User: What surface does this antibody Fv cover on its target, a CDGSH iron-sulfur domain-containing protein from Planctomycetota?

Target: MSEEKLTIRMREHGPLVLPAKFIIVDHLGNPFPLPVGKENVALCRCGASKAKPFCDGSHKACGFQASETAPAPPAAPPIS

Starting Fv: VH: EVQLVQSGGGLVQPGRSLRLSCTASGFIFSFFSMSWVRQAPGKGLEWVGFISSKLYDYTTEYAASVKGRFTISRDDSKSIAYLQMNSLKTEDTAVYYCTRREDDDDYWGQGTLVTVSS VL: DVVMTQSPLSLPVTPGEPASISCRSSQSLLYFFGFNYLDWYLQKPGQSPQLLIYLASSRSSGVPDRFSGSGSGTDFTLKISRVEAEDVGVYYCMQTTPGGPLTFGPGTKVDIK

In silico complex, binder last:
């Protein structure tokens, strides 16, 4: 049976947004506590957050720019 | 551009039912929870409830003042959130807003007036 | 339920002058890593509410820097460094703590005198 993949979303000019179904650990392996009852967590992309790894809105103050979109999927090969 | 366009309000008598709709565009609707907030005439804002995203199995929560009478639902194929209001009371008279909020991404519908009067 | 209060409930202001609004919650809104789950909204006359400040001190997109939020735990303040005519309306604080119903404060009406 295939497992349904979880989605990580980029917010334009902002954080990565993850479902609150992950265990997030620091570089020593210690888990960060996550808020109970929130669906999603936001991780810093800009590097300016005062609450790393979590987004605190600093991306707006530092003018972070990221609007990349996914490339189109490759064309399927012809059916033989 | 994100838009939330509301419909379905009006004047109804106490004890009757009404369904409000909130049609979303400009984002992938199934990824987001949706909330309803109301504002009685001349009064402040009151949270009504929410419905979670598809990932969280569309669970709902309600304010105590409406629990058991109101039902929040959604149709992700049409990008519509619904507020079914049963057993309406005069104190349910308000402008009703649908909202989508994620961090600082805050979007509100234009509001729909519901008047419950004999 | 968390009870939210605001002071003052009515605030007449002179354009160009500062304004300050207090919000108090019946229980702490401070959670891990110093996040305070307290938002500020402005509802201008005839409009839907708009988010000004989230997480107590972070300005929402497009909000001028004359707006600032501060405070922690149970006591929070919204300041407008120089009030402009477009700032009139009703300001609400709202708690967004995980696992519970959301609660708005009663609102502070800011008006030009």
């Amino acid at each position: 049976m295939s497992e349904e993949k979880l989605t990580i979303r980029m917010r334009e000019h902002g954080p990565l947004v993850l479902p609150a179904k992950f265990i997030i650990v620091d570089h020593l392996g210690n888990p960060f506590p996550l808020p109970v009852g929130k669906e999603n967590v936001a991780l810093c992309r800009c590097g300016a957050s005062k609450a790393k790894p979590f987004c605190d809105g600093s991306h707006k103050a530092c003018g972070f720019q990221a609007s990349e979109t996914a490339p189109a999927p490759p064309a399927a090969p012809p059916i033989s | 551009e994100v838009q939330l366009v509301q419909s379905g309000g009006g004047l109804v008598q106490p004890g009757r039912s009404l369904r409000l709709s909130c049609t979303a565009s400009g984002f992938i609707f199934s990824f987001f929870s949706m909330s309803w907030v109301r504002q009685a005439p001349g009064k402040g804002l009151e949270w009504v409830g929410f419905i979670s995203s598809k990932l969280y199995d569309y669970t709902t929560e309600y304010a105590a003042s409406v629990k058991g009478r109101f039902t929040i639902s959604r149709d992700d194929s049409k990008s519509i959130a619904y507020l079914q209001m049963n057993s309406l009371k005069t104190e349910d008279t308000a402008v009703y807003y649908c909202t989508r909020r994620e961090d600082d991404d805050d979007y509100w519908g234009q509001g729909t007036l519901v008047t419950v009067s004999s | 339920d968390v009870v939210m209060t605001q002071s003052p409930l009515s605030l007449p202001v002179t354009p160009g002058e500062p304004a300050s609004i207090s919000c108090r919650s019946s229980q702490s809104l401070l959670y891990f890593f110093g996040f305070n789950y307290l938002d500020w909204y402005l509802q201008k006359p005839g409009q839907s509410p708009q988010l000004l400040i989230y997480l107590a001190s972070s300005r929402s997109s497009g909000v001028p820097d004359r707006f600032s939020g501060s405070g922690s735990g149970t006591d929070f303040t919204l300041k407008i460094s120089r009030v402009e005519a477009e700032d009139v309306g009703v300001y609400y604080c709202m708690q967004t703590t995980p696992g519970g119903p959301l609660t708005f404060g009663p609102g502070t009406k800011v008006d030009i005198k």

Reply: The heavy chain (HC) covers strands bearing target Arg9 and Arg11, and loop residues such as Glu39. The light chain (LC) lies across the target's loops around Pro35 and Asp56. Numbering is sequential along each chain. All structures, and all verdicts on whether binding improves, worsens or holds, come from computation rather than measurement.

User: What does HC S52D do in CDR-H2?

Reply: Predicted affinity falls. Ser52 only grazes target Glu39, so aspartate may bring repelling charges together, but this candidate has no reliable pose to confirm that.

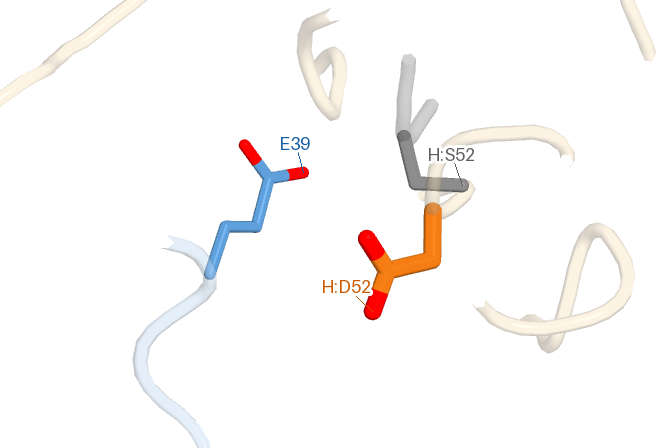
HC S52D beside target Glu39, with the old side chain gray, the new one orange and target residues blue. Throughout, dashed lines are the polar contacts of just the one model drawn; some don't hold up in repeat predictions, and the text doesn't count them.

User: And HC D104P, in CDR-H3?

Reply: The modelled interaction gets weaker. Asp104 forms salt bridges with target Arg11 and Lys60. Proline has no charge and restricts the backbone; either could matter, as the new pose is uncertain.

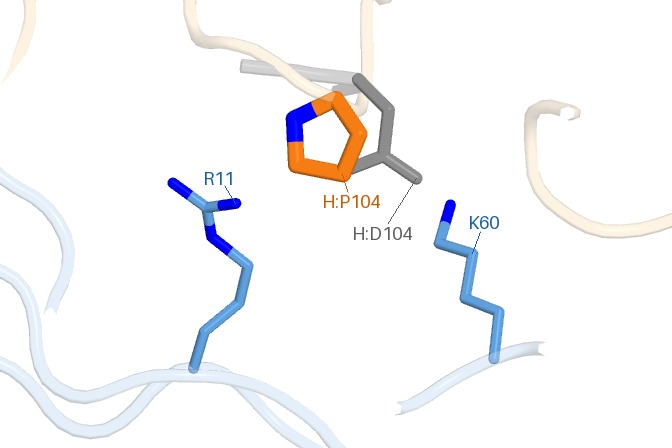
HC D104P with target Arg11 and Lys60.

User: How does LC P98T with G99D fare in CDR-L3?

Reply: Predicted affinity rises, and this candidate becomes the running best. Thr98 rests against target Gly37, where proline met Pro35 and Lys38. Gly99 hardly reached the target, but Asp99 lies against Lys38, makes a backbone-to-backbone hydrogen bond with Gly37 and bonds to Glu39's backbone. These bonds plausibly outweigh the nearby negative charge of Glu39, though neither substitution is tested alone.

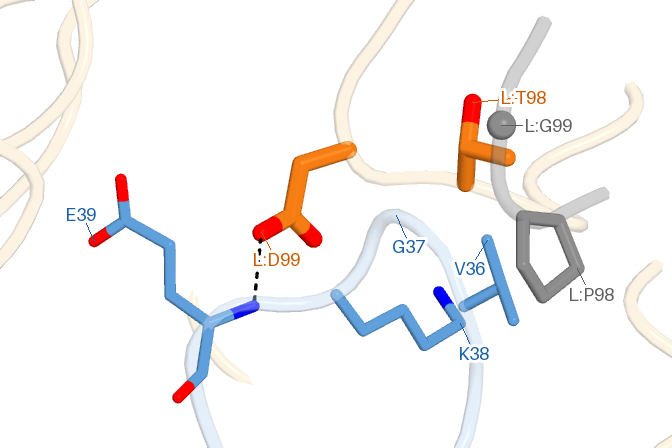
LC P98T and G99D with target Val36 to Glu39, the old binder laid onto the new pose.

User: What about LC S58H, in CDR-L2, with LC T98N?

Reply: Predicted affinity is essentially unchanged, so neither is kept. His58 loses serine's hydrogen bond to the backbone of target Asp56, while Asn98 preserves the contact with Gly37. That bond seems dispensable in this pairing.

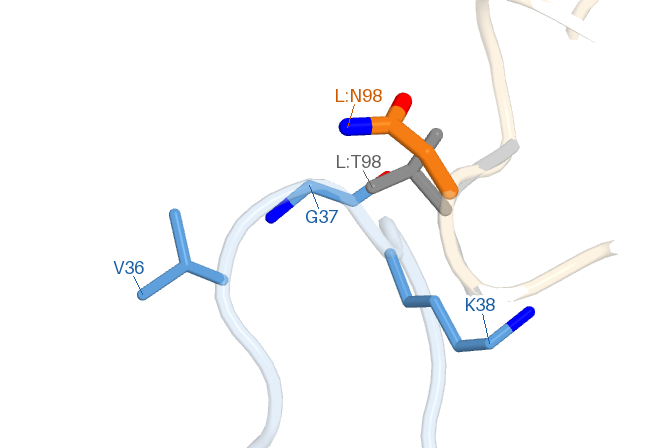
LC T98N with target Val36, Gly37 and Lys38.

User: What comes of HC L55H, in CDR-H2, with HC D105T, in CDR-H3?

Reply: They weaken the modelled interaction. His55 retains leucine's contacts with target Leu6 and Pro19, and trades packing against Lys21 for a backbone hydrogen bond. Neutral Thr105 gives up the salt bridge to target Arg11, and HC Asp103 loses its own. The lost charge pairing is a plausible cause, though His55 may contribute.

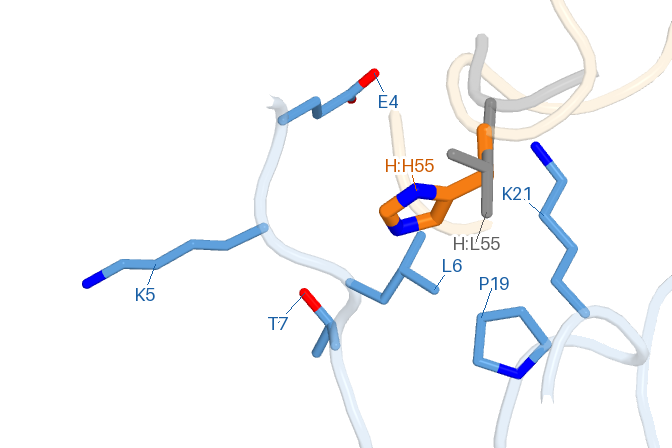
HC L55H with target residues including Leu6, Pro19 and Lys21.

User: And LC F33W, in CDR-L1, with LC T97A, in CDR-L3?

Reply: Predicted affinity drops. Phe33 nestles against target Pro35, Val41 and Phe54, whereas tryptophan keeps only Phe54, perhaps because its larger ring fits poorly. Ala97 also loses threonine's faint contact with target Val36 and Lys38.

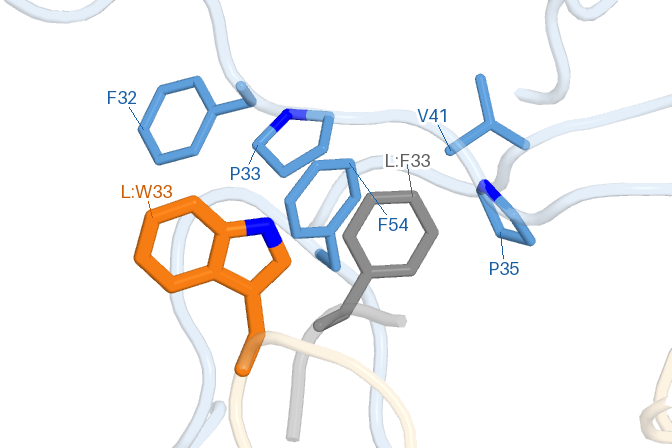
LC F33W with target residues including Pro35, Val41 and Phe54.

User: What happens with HC S53H, in CDR-H2, and LC D99T?

Reply: The modelled interaction is weaker. Ser53 hydrogen-bonds to target Glu39 through both backbone and side chain; bulkier histidine only brushes it, although HC Ser33 picks up a bond there. Thr99 keeps the bond to target Gly37 but loses the one to Glu39's backbone. Removing the like charge evidently does not offset these losses.

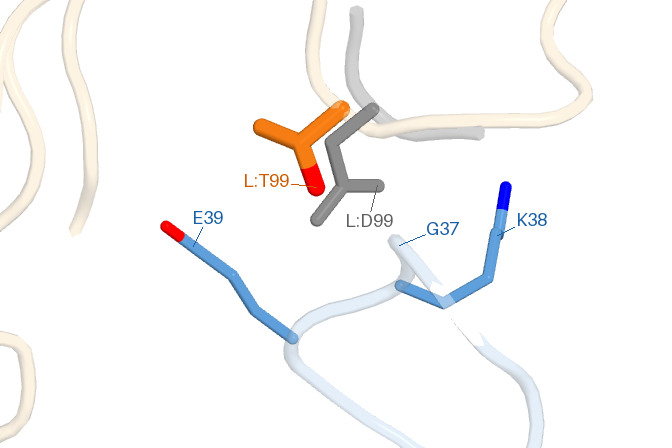
LC D99T with target Gly37, Lys38 and Glu39.

User: What does HC Y56L do in CDR-H2?

Reply: It lowers predicted affinity. Tyr56 hydrogen-bonds to the backbone of target Ala20 and Glu39 and leans on Lys21 and Glu39. Leucine retains only the Glu39 packing, suggesting that this site needs tyrosine's reach and hydroxyl.

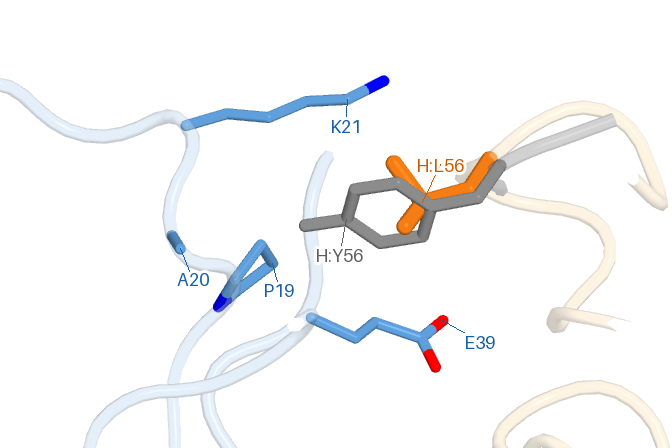
HC Y56L with target Pro19, Ala20, Lys21 and Glu39.

User: And LC S61M, in CDR-L2?

Reply: The modelled interaction holds steady, and serine stays. Methionine turns a glancing contact with target Lys60 into packing, but added nonpolar contact with a flexible lysine apparently earns little.

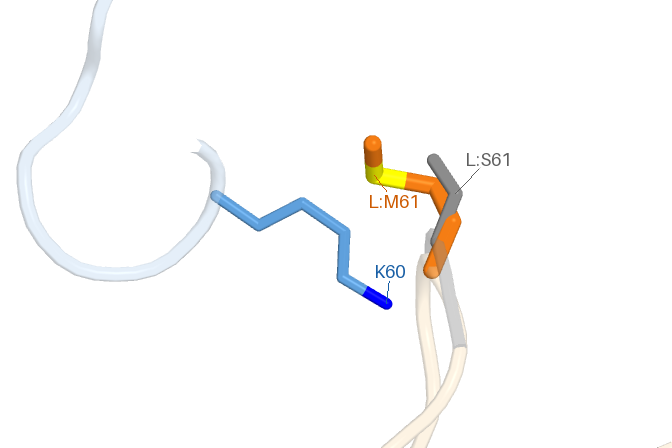
LC S61M with target Lys60.

User: How about HC S53K with HC E102W, in CDR-H3?

Reply: Predicted affinity falls. Lys53 exchanges serine's bonds to target Glu39 for one to Asn40. Glu102 forms a salt bridge with target Arg9, bonds to Asn40 and touches Val17, while uncharged tryptophan finds no stable contact. HC Asp103 also loses its bridge to Arg11. Either substitution could be responsible.

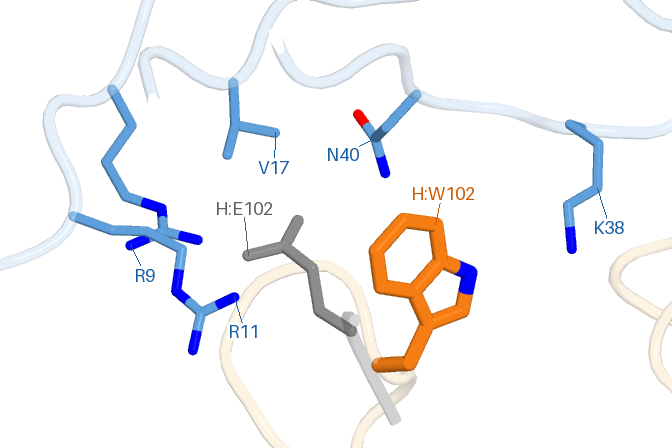
HC E102W with target residues including Arg9, Arg11, Val17 and Asn40.

User: What follows from HC Y56K with LC S58L?

Reply: The modelled interaction weakens. Lys56 lies against target Glu39 without forming a salt bridge, and tyrosine's hydrogen bonds vanish. Neighboring HC Leu55 loses target Leu6 and Lys21, and Leu58 cannot bond to target Asp56 as serine does. Given the earlier candidates, losing tyrosine is the likelier cause.

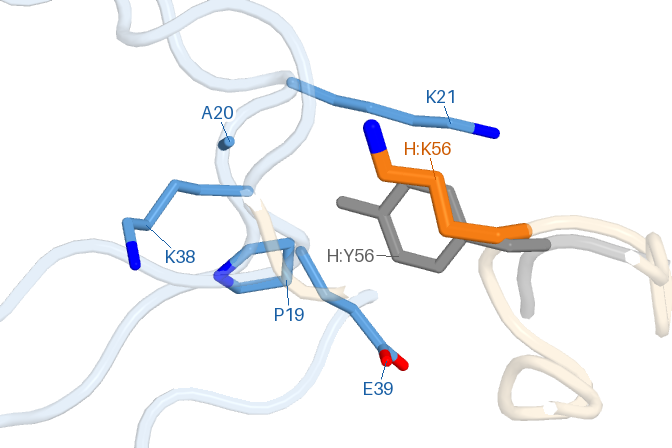
HC Y56K with target residues including Ala20, Lys21 and Glu39.

User: And HC E102W with LC D99R?

Reply: Predicted affinity falls sharply. The pair removes the acid facing target Arg9 and puts a positive charge where Asp99 meets target Lys38. Both could spoil the charge match, but the pose is too uncertain to say.

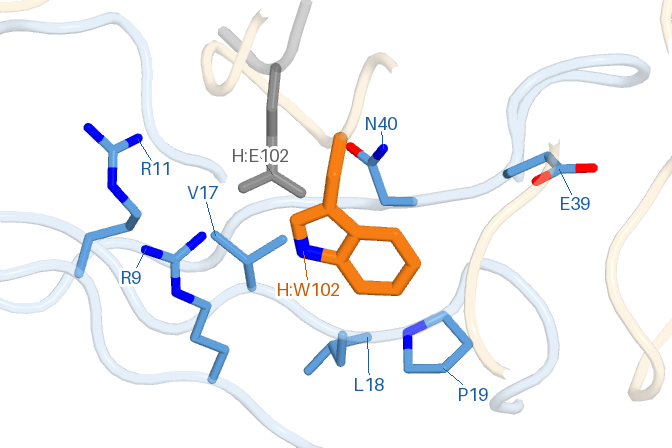
HC E102W with target residues including Arg9, Arg11 and Asn40.

User: What about LC F32V with F33N, in CDR-L1?

Reply: The modelled interaction gets stronger, making this candidate the running best. Phe32 spans target Pro33 to Val36, while valine touches only Pro33. Asn33 gives up phenylalanine's packing and just skims Pro33 and Pro35. However, LC Tyr31 now settles against target Leu34 and Pro35 and hydrogen-bonds to Leu34's backbone. The smaller pair may make room for it.

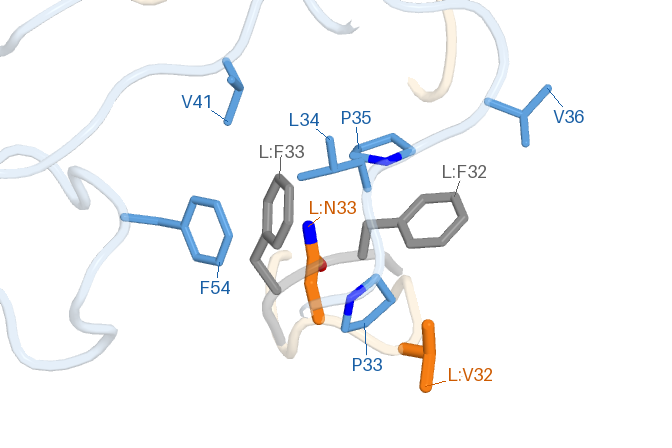
LC F32V and F33N with target residues including Pro33, Leu34, Pro35 and Phe54.

User: How does HC Y56N with HC E102W fare?

Reply: Predicted affinity drops steeply, and no dependable pose emerges. Asparagine is probably too short for tyrosine's bonds to target Ala20 and Glu39. Tryptophan cannot replace the salt bridges of Glu102, which in the running best reach both target Arg9 and Arg11.

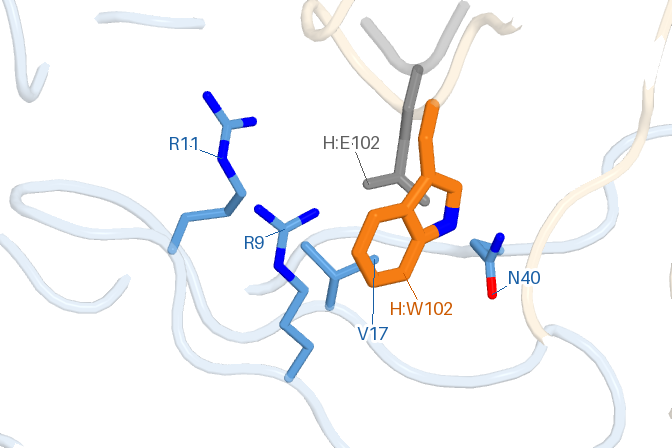
HC E102W with target Arg9, Arg11, Val17 and Asn40.

User: And LC F35L, in CDR-L1?

Reply: Predicted affinity rises, and the substitution is kept. Leucine preserves phenylalanine's contacts with target Ala51 and Asp56 but leaves Phe54, which LC Asn33 now meets. LC framework residue Tyr54 gains contact with target Gly57 and Lys60. A smaller side chain may again let its neighbors approach.

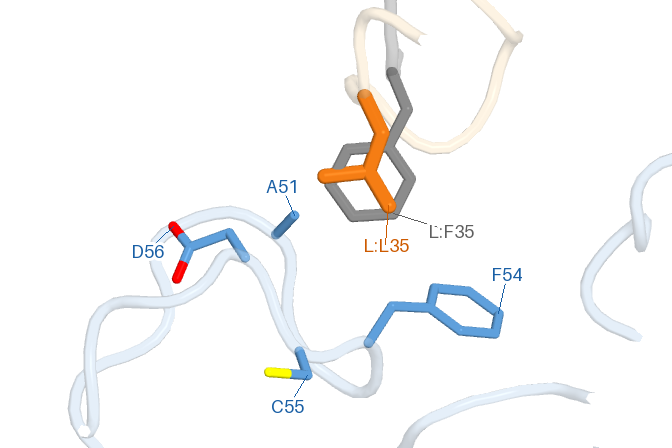
LC F35L with target Ala51, Phe54, Cys55 and Asp56.

User: Which design is best overall?

Reply: The one carrying LC F32V, F33N, F35L, P98T and G99D, with HC unchanged. Its predicted affinity is far above the start's, and its modelled interface is moderately confident.

Final Fv: VH: EVQLVQSGGGLVQPGRSLRLSCTASGFIFSFFSMSWVRQAPGKGLEWVGFISSKLYDYTTEYAASVKGRFTISRDDSKSIAYLQMNSLKTEDTAVYYCTRREDDDDYWGQGTLVTVSS VL: DVVMTQSPLSLPVTPGEPASISCRSSQSLLYVNGLNYLDWYLQKPGQSPQLLIYLASSRSSGVPDRFSGSGSGTDFTLKISRVEAEDVGVYYCMQTTTDGPLTFGPGTKVDIK

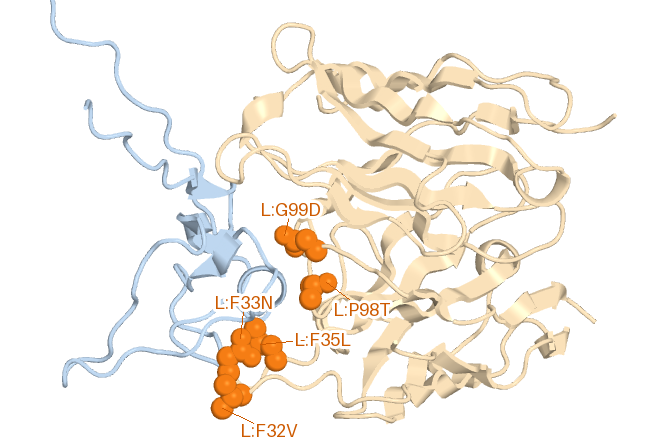
The final complex, target pale blue and binder pale orange, with side chains that differ from the start as orange spheres.

User: What does this target want from a binder?

Reply: The predictions favor acids at HC 102 to 105, facing target Arg9, Arg11 and Lys60. Around target Glu39 they favor hydrogen bonding from small HC Ser53, long aromatic HC Tyr56 and LC Asp99. In CDR-L1 they favor smaller side chains than phenylalanine at LC 32, 33 and 35, with Tyr31 against the target's Pro33 to Pro35 stretch. LC 58, 61 and 98 appear more tolerant.

They argue against stripping charge from CDR-H3, replacing HC Tyr56 or putting an acid at HC 52. Added bulk at HC 53 or LC 33 also looks unfavorable, though that evidence comes only from paired substitutions.